How can a nanobody grip a surface made largely of small polar groups and charged side chains? This site on Arabidopsis thaliana MLP-like protein 328 (MLP328) spans β-strands and a neighbouring helix, with a few nonpolar residues among the polar ones, and a binder must compensate for the water it displaces. All structures and binding outcomes here are computer predictions, not measurements.

Target sequence: MATSGTYVTEVPLKGSAEKHYKRWRSENHLFPDAIGHHIQGVTIHDGEWDSHGAIKIWNYTCDGKPEVFKERREIDDENMAVTFRGLEGHVMEQLKVYDVIFQFIQKSPDDIICKITMIWEKQNDDMPEPSNYMKFVKSLAADMDDHVLKA

Starting nanobody: AVQLQASGGGFVQPGGSLRLSCAASGFTFSDYAMGWFRQAPGKEREFVSAISWSGDSTYYADSVKGRFTISRDNSKNTVYLQMNSLRAEDTATYYCAADEYFTYSTPKEYDYWGQGTQVTVSS

A model of the two together, with the target as the first chain:
Amino acid sequence: MATSGTYVTEVPLKGSAEKHYKRWRSENHLFPDAIGHHIQGVTIHDGEWDSHGAIKIWNYTCDGKPEVFKERREIDDENMAVTFRGLEGHVMEQLKVYDVIFQFIQKSPDDIICKITMIWEKQNDDMPEPSNYMKFVKSLAADMDDHVLKA
Amino acid sequence: AVQLQASGGGFVQPGGSLRLSCAASGFTFSDYAMGWFRQAPGKEREFVSAISWSGDSTYYADSVKGRFTISRDNSKNTVYLQMNSLRAEDTATYYCAADEYFTYSTPKEYDYWGQGTQVTVSS
Repeated sequence: MATSGTYVTEVPLKGSAEKHYKRWRSENHLFPDAIGHHIQGVTIHDGEWDSHGAIKIWNYTCDGKPEVFKERREIDDENMAVTFRGLEGHVMEQLKVYDVIFQFIQKSPDDIICKITMIWEKQNDDMPEPSNYMKFVKSLAADMDDHVLKA
Repeated sequence: AVQLQASGGGFVQPGGSLRLSCAASGFTFSDYAMGWFRQAPGKEREFVSAISWSGDSTYYADSVKGRFTISRDNSKNTVYLQMNSLRAEDTATYYCAADEYFTYSTPKEYDYWGQGTQVTVSS
């Protein structure tokens, strides 16, 4: 079967697309306090919290296992989309390409969707497809929802 | 019980058009992402198109982009695939699939499948 592919999902969220976008774009330092059972830490490796091209390191728990992930982000303010391009980490042992796009779209005054696109390629044919990581990132978006509304 | 009933296949000349339908029952259709896949004899089942539960996001394999259009009608619990500018290489059995959580480009992630409908493009 395919050694590469694209996963897409939509997560219904409440409130302001701009506030949700800002959280993912610029405020990753708030993630451990908000969703600490998923994300235990985020640190800047290069750049600033809000910089296009910044490199950040994430410490997280996926399927009960602590992992580390290093990404370079691309910011698209026109579409309220941020892309995390995988550089290093546990996921990169399974995948040679792992790019995750979070886009926030206002549907009505109180209703938004977070469209999550995951572009992936396996390291080799023996590696599993990354559906567990897609489920993980969906849960991050869903669980962050309440914490953005409080702001 | 969950059922997905695909229909609308047939014989068509190259350059022709067909519209496939997939009627769903046994689950809340508006909560499910829907996909179309196809399989030619001796080949693996391959991704054709998918549509999100809301209908706002649509996805296409490169080989069909610009020629095929996926849509859904939640009032009729039905997903459609409009196939234009058909080519011999589009000949396959077309299957619809449903998943509660995601659109996927890979078939193994979908929970429910239809029986398929045959599309044959021949001069």

Numbering is sequential along each chain, with no antibody scheme. Swaps always refer to the binder, and each mutant is built from and compared with the best design so far.

What does Tyr101→Leu + Phe102→Ile do in CDR3, the third binding loop, given that the starting design has no reliable placement on the target?

Prediction: The mutant is an equally poor predicted binder and is dropped. Trading both rings for aliphatic side chains leaves its placement uncertain.

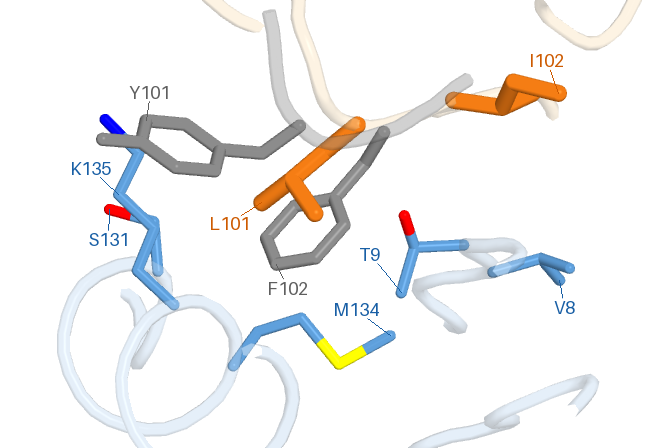
Tyr101→Leu + Phe102→Ile, with the old binder overlaid on the new pose, old side chains gray, new ones orange, and target Val8, Thr9 and Met134 blue. Dashes in these pictures mark polar contacts in a single prediction; the description keeps to bonds found in a majority of the models.

What about Phe102→Ile + Tyr104→Trp, again with no dependable starting contacts?

Prediction: Modelled binding stays just as poor, so the starting design remains. No clear binding orientation emerges.

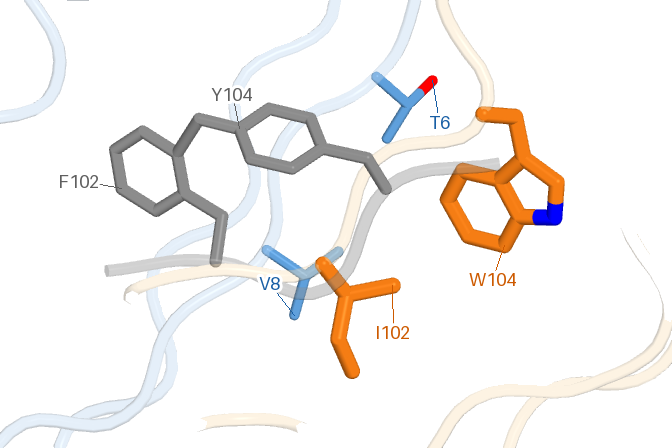
Overlay of Phe102→Ile + Tyr104→Trp near target Thr6 and Val8.

How does Phe102→Ile + Thr106→Ser fare, when neither old residue has a known partner?

Prediction: This is a better predicted binder, and both swaps are kept. Its placement is still too uncertain for contacts to explain why.

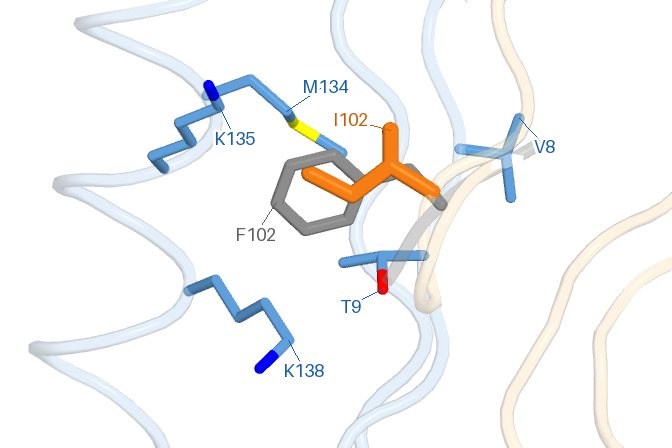
Phe102→Ile with target Val8, Thr9 and Met134.

With contacts still unresolved, what follows from Ser57→Asp + Ser106→Thr, in CDR2 and CDR3?

Prediction: A poorer predicted binder results and is set aside. There is no trustworthy structure to show which swap is responsible.

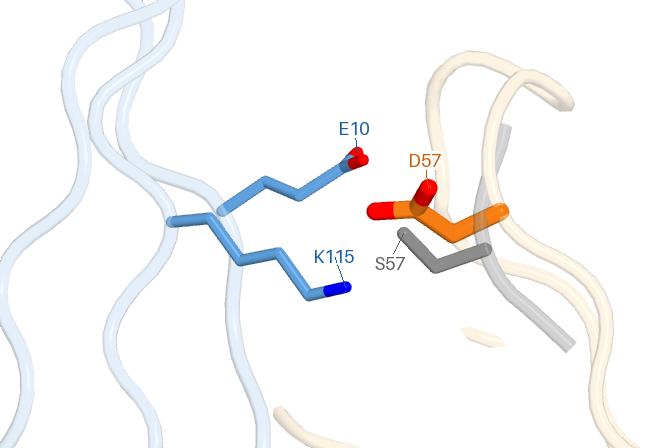
Ser57→Asp with target Glu10 and Lys115.

What happens with Ala33→Met + Tyr101→Trp + Ser106→Thr, at CDR1 and CDR3 positions lacking established contacts?

Prediction: Expected binding is about the same, and the swaps are not kept. Contacts do appear: Met33 meets target Thr9, Trp101 lies between the target's first strand and its helix, and Thr106 rests against target Ala2, Ser4 and Gly5. A more definite placement alone need not improve a design.

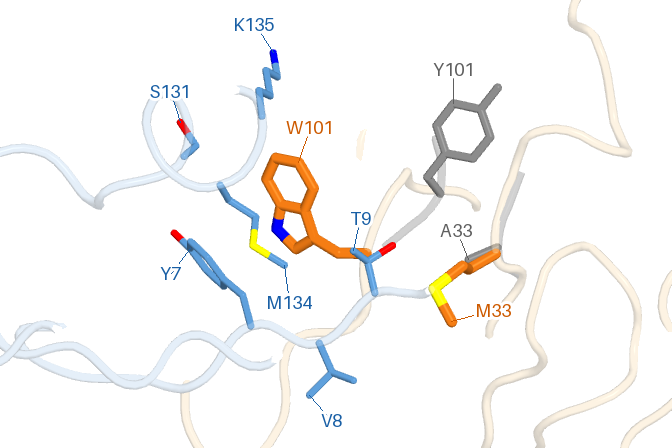
Overlay of Ala33→Met + Tyr101→Trp near target Tyr7, Thr9 and Met134.

And Tyr101→Trp + Ser106→Ile, from the same uncertainly placed parent?

Prediction: The pair makes a better predicted binder and carries forward. Trp101 touches target Tyr7 and Thr9 on the strand and Ser131, Met134, Lys135 and Lys138 on the helix, while Ile106 only grazes the target. The broad indole ring plausibly anchors the loop by spanning strand and helix.

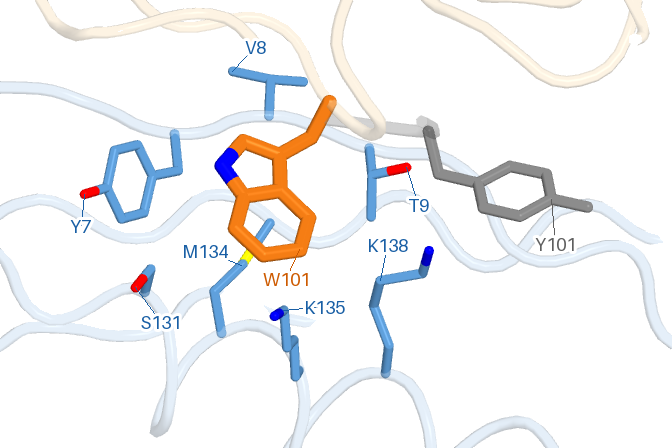
Overlay of Tyr101→Trp near target Tyr7, Thr9, Met134 and Lys138.

What does Trp101→Met do to that contact with strand and helix?

Prediction: The mutant is a far poorer predicted binder, so tryptophan stays. This single swap leaves no reliable placement, probably because a thin, flexible chain cannot replace a wide, rigid ring.

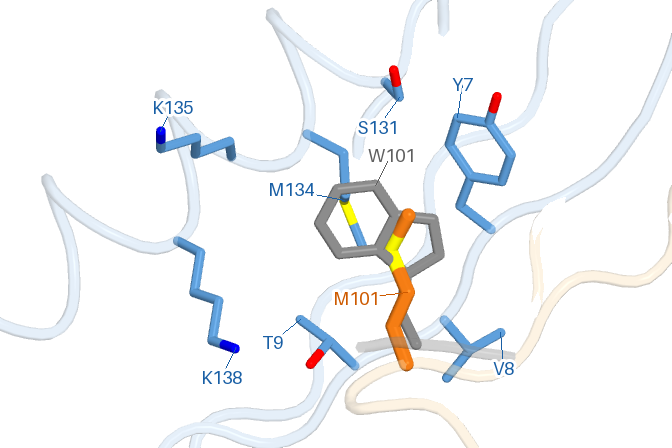
Trp101→Met with target Tyr7, Thr9, Met134 and Lys138.

What comes of Tyr59→Trp + Ile106→Thr, where Tyr59 touches target Val8 and hydrogen-bonds to target Lys115, and Ile106 brushes target Thr3, Ser4, Gly5 and Trp120?

Prediction: Computed binding falls sharply, and both swaps are rejected. The placement becomes uncertain. Losing the tyrosine hydroxyl while adding bulk may be the cause, though this mutant does not separate the swaps.

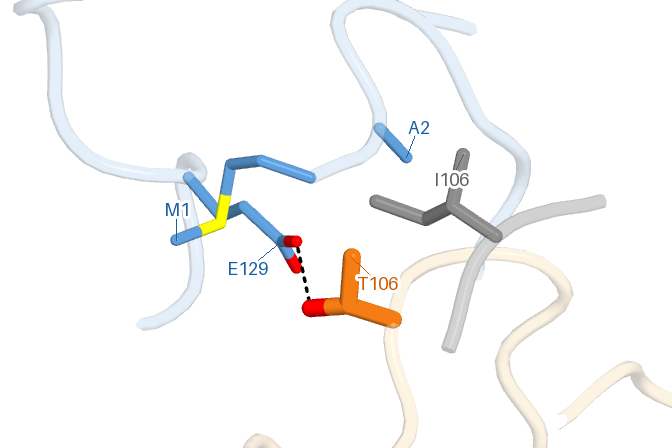
Overlay of Ile106→Thr near target Met1, Ala2 and Glu129.

How about Ile106→Thr + Lys108→Arg, replacing that lightly engaged isoleucine and a lysine lying against target Glu129?

Prediction: A slightly better predicted binder, it becomes the best design so far. Thr106 hydrogen-bonds to the backbone of target Ser4, and Arg108 reaches target Tyr7 as well as Glu129. Binder Ser52 and Trp53 also gain contacts with target Glu10 and Ile113, respectively. Any of these could contribute, and the tolerance of Thr106 points to Trp59 as the previous mutant's problem.

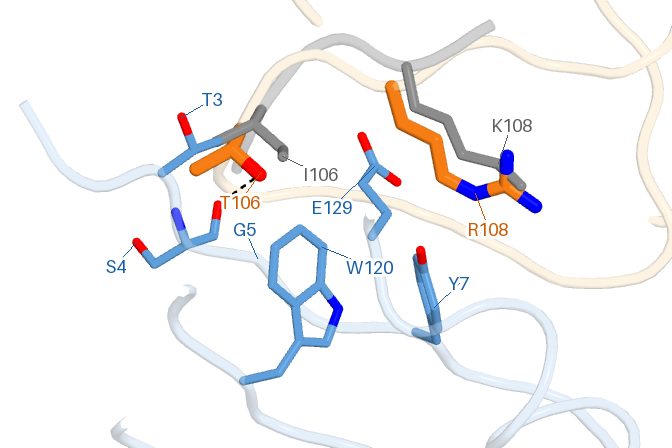
Ile106→Thr + Lys108→Arg with target Ser4, Tyr7 and Glu129.

What is the effect of Asp31→Glu + Trp101→Tyr + Arg108→Lys, when Asp31 has no steady partner, Trp101 spans strand and helix, and Arg108 touches target Tyr7 and Glu129?

Prediction: It is probably a poorer predicted binder and is not adopted. Glu31 stays unengaged, Lys108 only skims target Glu129, and Tyr101 keeps just target Tyr7, Thr9 and Met134. Reduced coverage of the helix is a plausible cost.

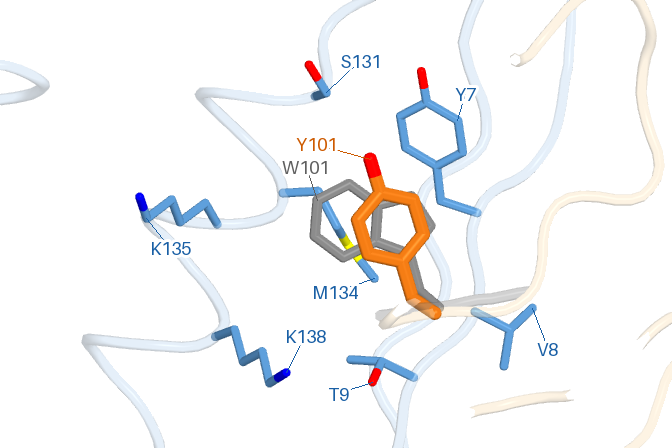
Trp101→Tyr with target Tyr7, Thr9, Met134 and Lys135.

What of Trp53→Tyr + Arg108→Lys, given that Trp53 hydrogen-bonds to the backbone of target Glu10 and rests on target Glu10, Pro12 and Ile113?

Prediction: This poorer predicted binder is discarded. Tyr53 loses the hydrogen bond and the contact with target Ile113, while Lys108 misses target Tyr7. Tyrosine may lack both the reach and the well-placed hydrogen-bond donor of indole.

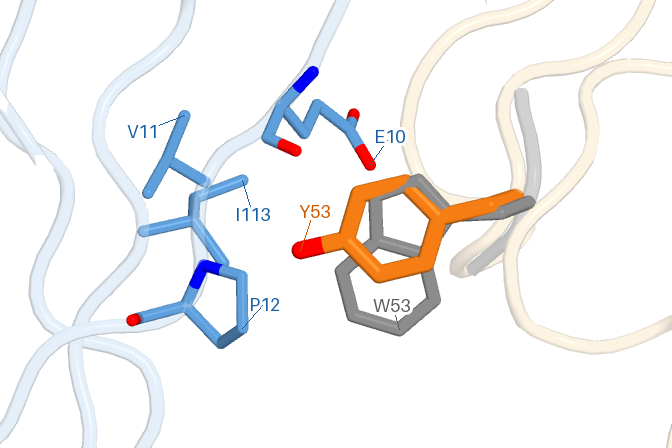
Trp53→Tyr with target Glu10, Pro12 and Ile113.

Where does Asp99→Glu + Arg108→Lys lead, changing an unengaged aspartate and the arginine on target Tyr7 and Glu129?

Prediction: Modelled binding is essentially unchanged, and the best design so far stands. Glu99 finds no partner, Lys108 keeps target Glu129, and binder Trp53 slips off target Ile113. Lysine thus seems tolerable, which suggests that the tryptophan swaps mattered more in the previous two mutants.

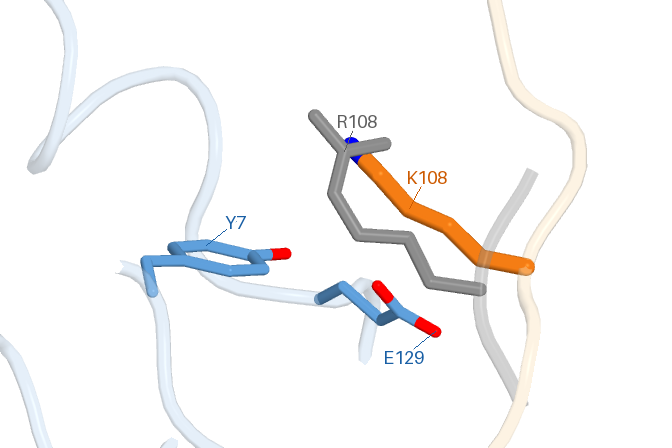
Arg108→Lys with target Tyr7 and Glu129.

How does Trp101→Phe + Arg108→Lys compare, altering two residues that both touch target Tyr7?

Prediction: The result is a poorer predicted binder, and neither swap stays. Phe101 lacks the contacts with target Tyr7 and Lys138, Lys108 has no steady partner, and binder Trp53 loses packing against target Glu10 and Ile113. A single ring again appears too small at position 101.

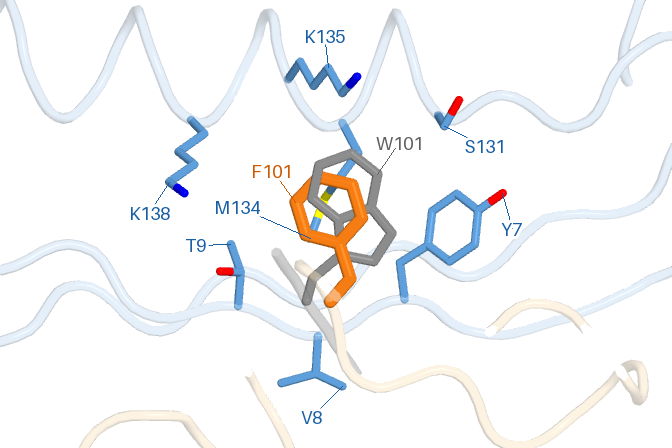
Trp101→Phe with target Tyr7, Thr9, Met134 and Lys138.

What does Ser57→Thr + Thr103→Arg + Tyr104→Phe bring, where the old residues respectively hydrogen-bond to target Glu10, touch target Tyr7 and pair backbones with target Thr6?

Prediction: All three are kept, as the mutant is a better predicted binder. Thr57 preserves its hydrogen bond, and Arg103 keeps target Tyr7 while adding a salt bridge to target Glu129. Phe104 still touches target Thr6 without the backbone bond, and binder Ser52 and Trp53 lose some packing. The new charge pair may outweigh those losses, but it is not tested alone.

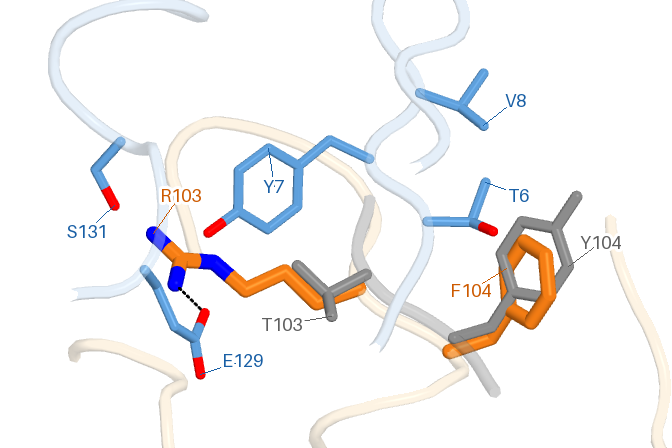
Thr103→Arg + Tyr104→Phe with target Thr6, Tyr7 and Glu129.

What about Trp53→Tyr + Ile102→Phe + Arg103→His + Glu109→Tyr, when Trp53 and Ile102 bond to the target backbone at Glu10 and Val8, and Arg103 and Glu109 both adjoin target Glu129?

Prediction: This is a far poorer predicted binder and is abandoned. No dependable placement survives. Losing the indole and the salt bridge could explain it, but four simultaneous swaps obscure the cause.

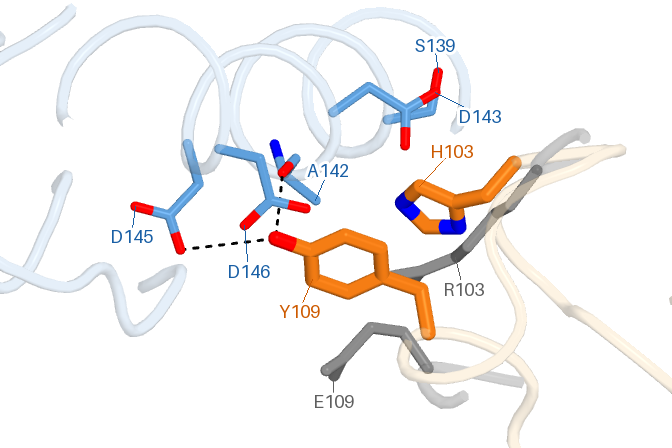
Overlay of Arg103→His + Glu109→Tyr near target Ser139, Asp143 and Asp146.

What results from Asp31→Glu + Ser105→Gly + Pro107→Leu + Arg108→Asp, where Ser105 and Arg108 graze the target's N-terminal end and the others have no steady contact?

Prediction: A better predicted binder emerges, and all four carry forward. Gly105 brushes target Thr3 and Ser4, and the rest make no lasting contact. Contacts do not explain the gain, though adding glycine and removing proline might let the loop relax.

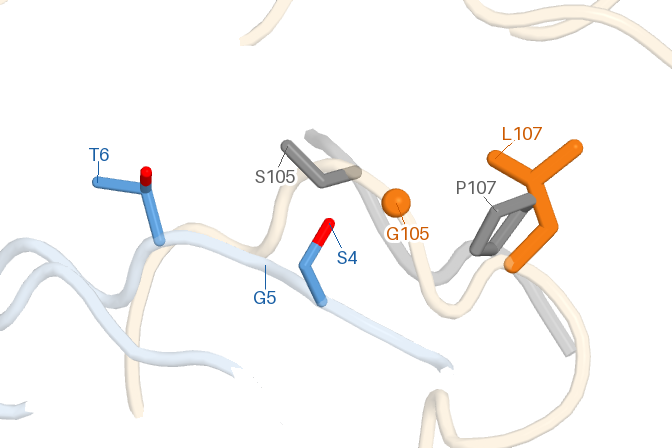
Ser105→Gly + Pro107→Leu with target Ser4, Gly5 and Thr6.

How does Ser30→Asp + Phe104→Leu fare, with Ser30 unengaged and Phe104 now both touching target Thr6 and pairing with its backbone?

Prediction: The mutant is a better predicted binder and is kept. Leu104 makes the same contacts and Asp30 has no steady partner, so the reason is unclear. Position 104 apparently needs no ring.

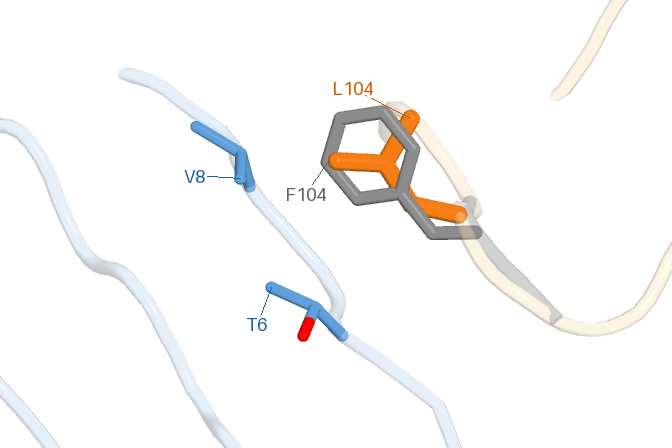
Phe104→Leu with target Thr6 and Val8.

That mutant is the best design overall, a far better predicted binder than the start: AVQLQASGGGFVQPGGSLRLSCAASGFTFDEYAMGWFRQAPGKEREFVSAISWSGDTTYYADSVKGRFTISRDNSKNTVYLQMNSLRAEDTATYYCAADEWIRLGTLDEYDYWGQGTQVTVSS

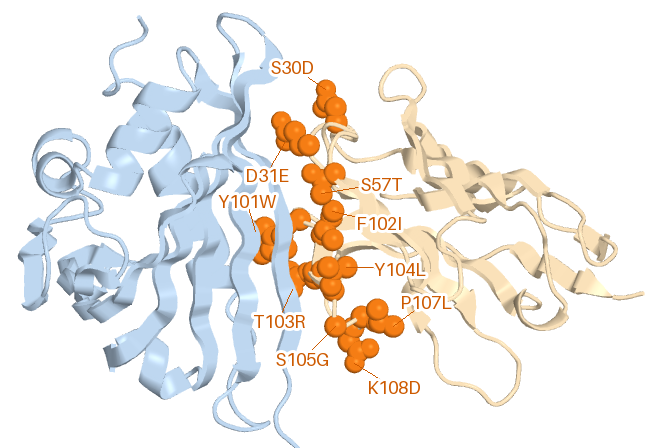
The final complex, with the target pale blue, the binder pale orange and side chains that differ from the start as orange spheres.

What does this target want from a binder? The predictions favor a CDR3 that pairs with the target's first strand, using the backbones of aliphatic Ile102 and Leu104 against target Val8 and Thr6. The clearest preference is for tryptophan at 101, spanning strand and helix. Nearby, Arg103 supplies a positive charge for target Glu129 and a hydrogen bond to target Tyr7, while small, polar Thr106 also bonds to target Glu129.

In CDR2, they favor Trp53 over target Pro12 and Ile113, Tyr59 against target Val8, and small hydroxyl side chains at 52, 54 and 57 around target Glu10. They argue against smaller side chains at 101 and, less certainly because these swaps come in combinations, against tyrosine at 53, tryptophan at 59 and aspartate at 57, beside the target's acidic Glu10.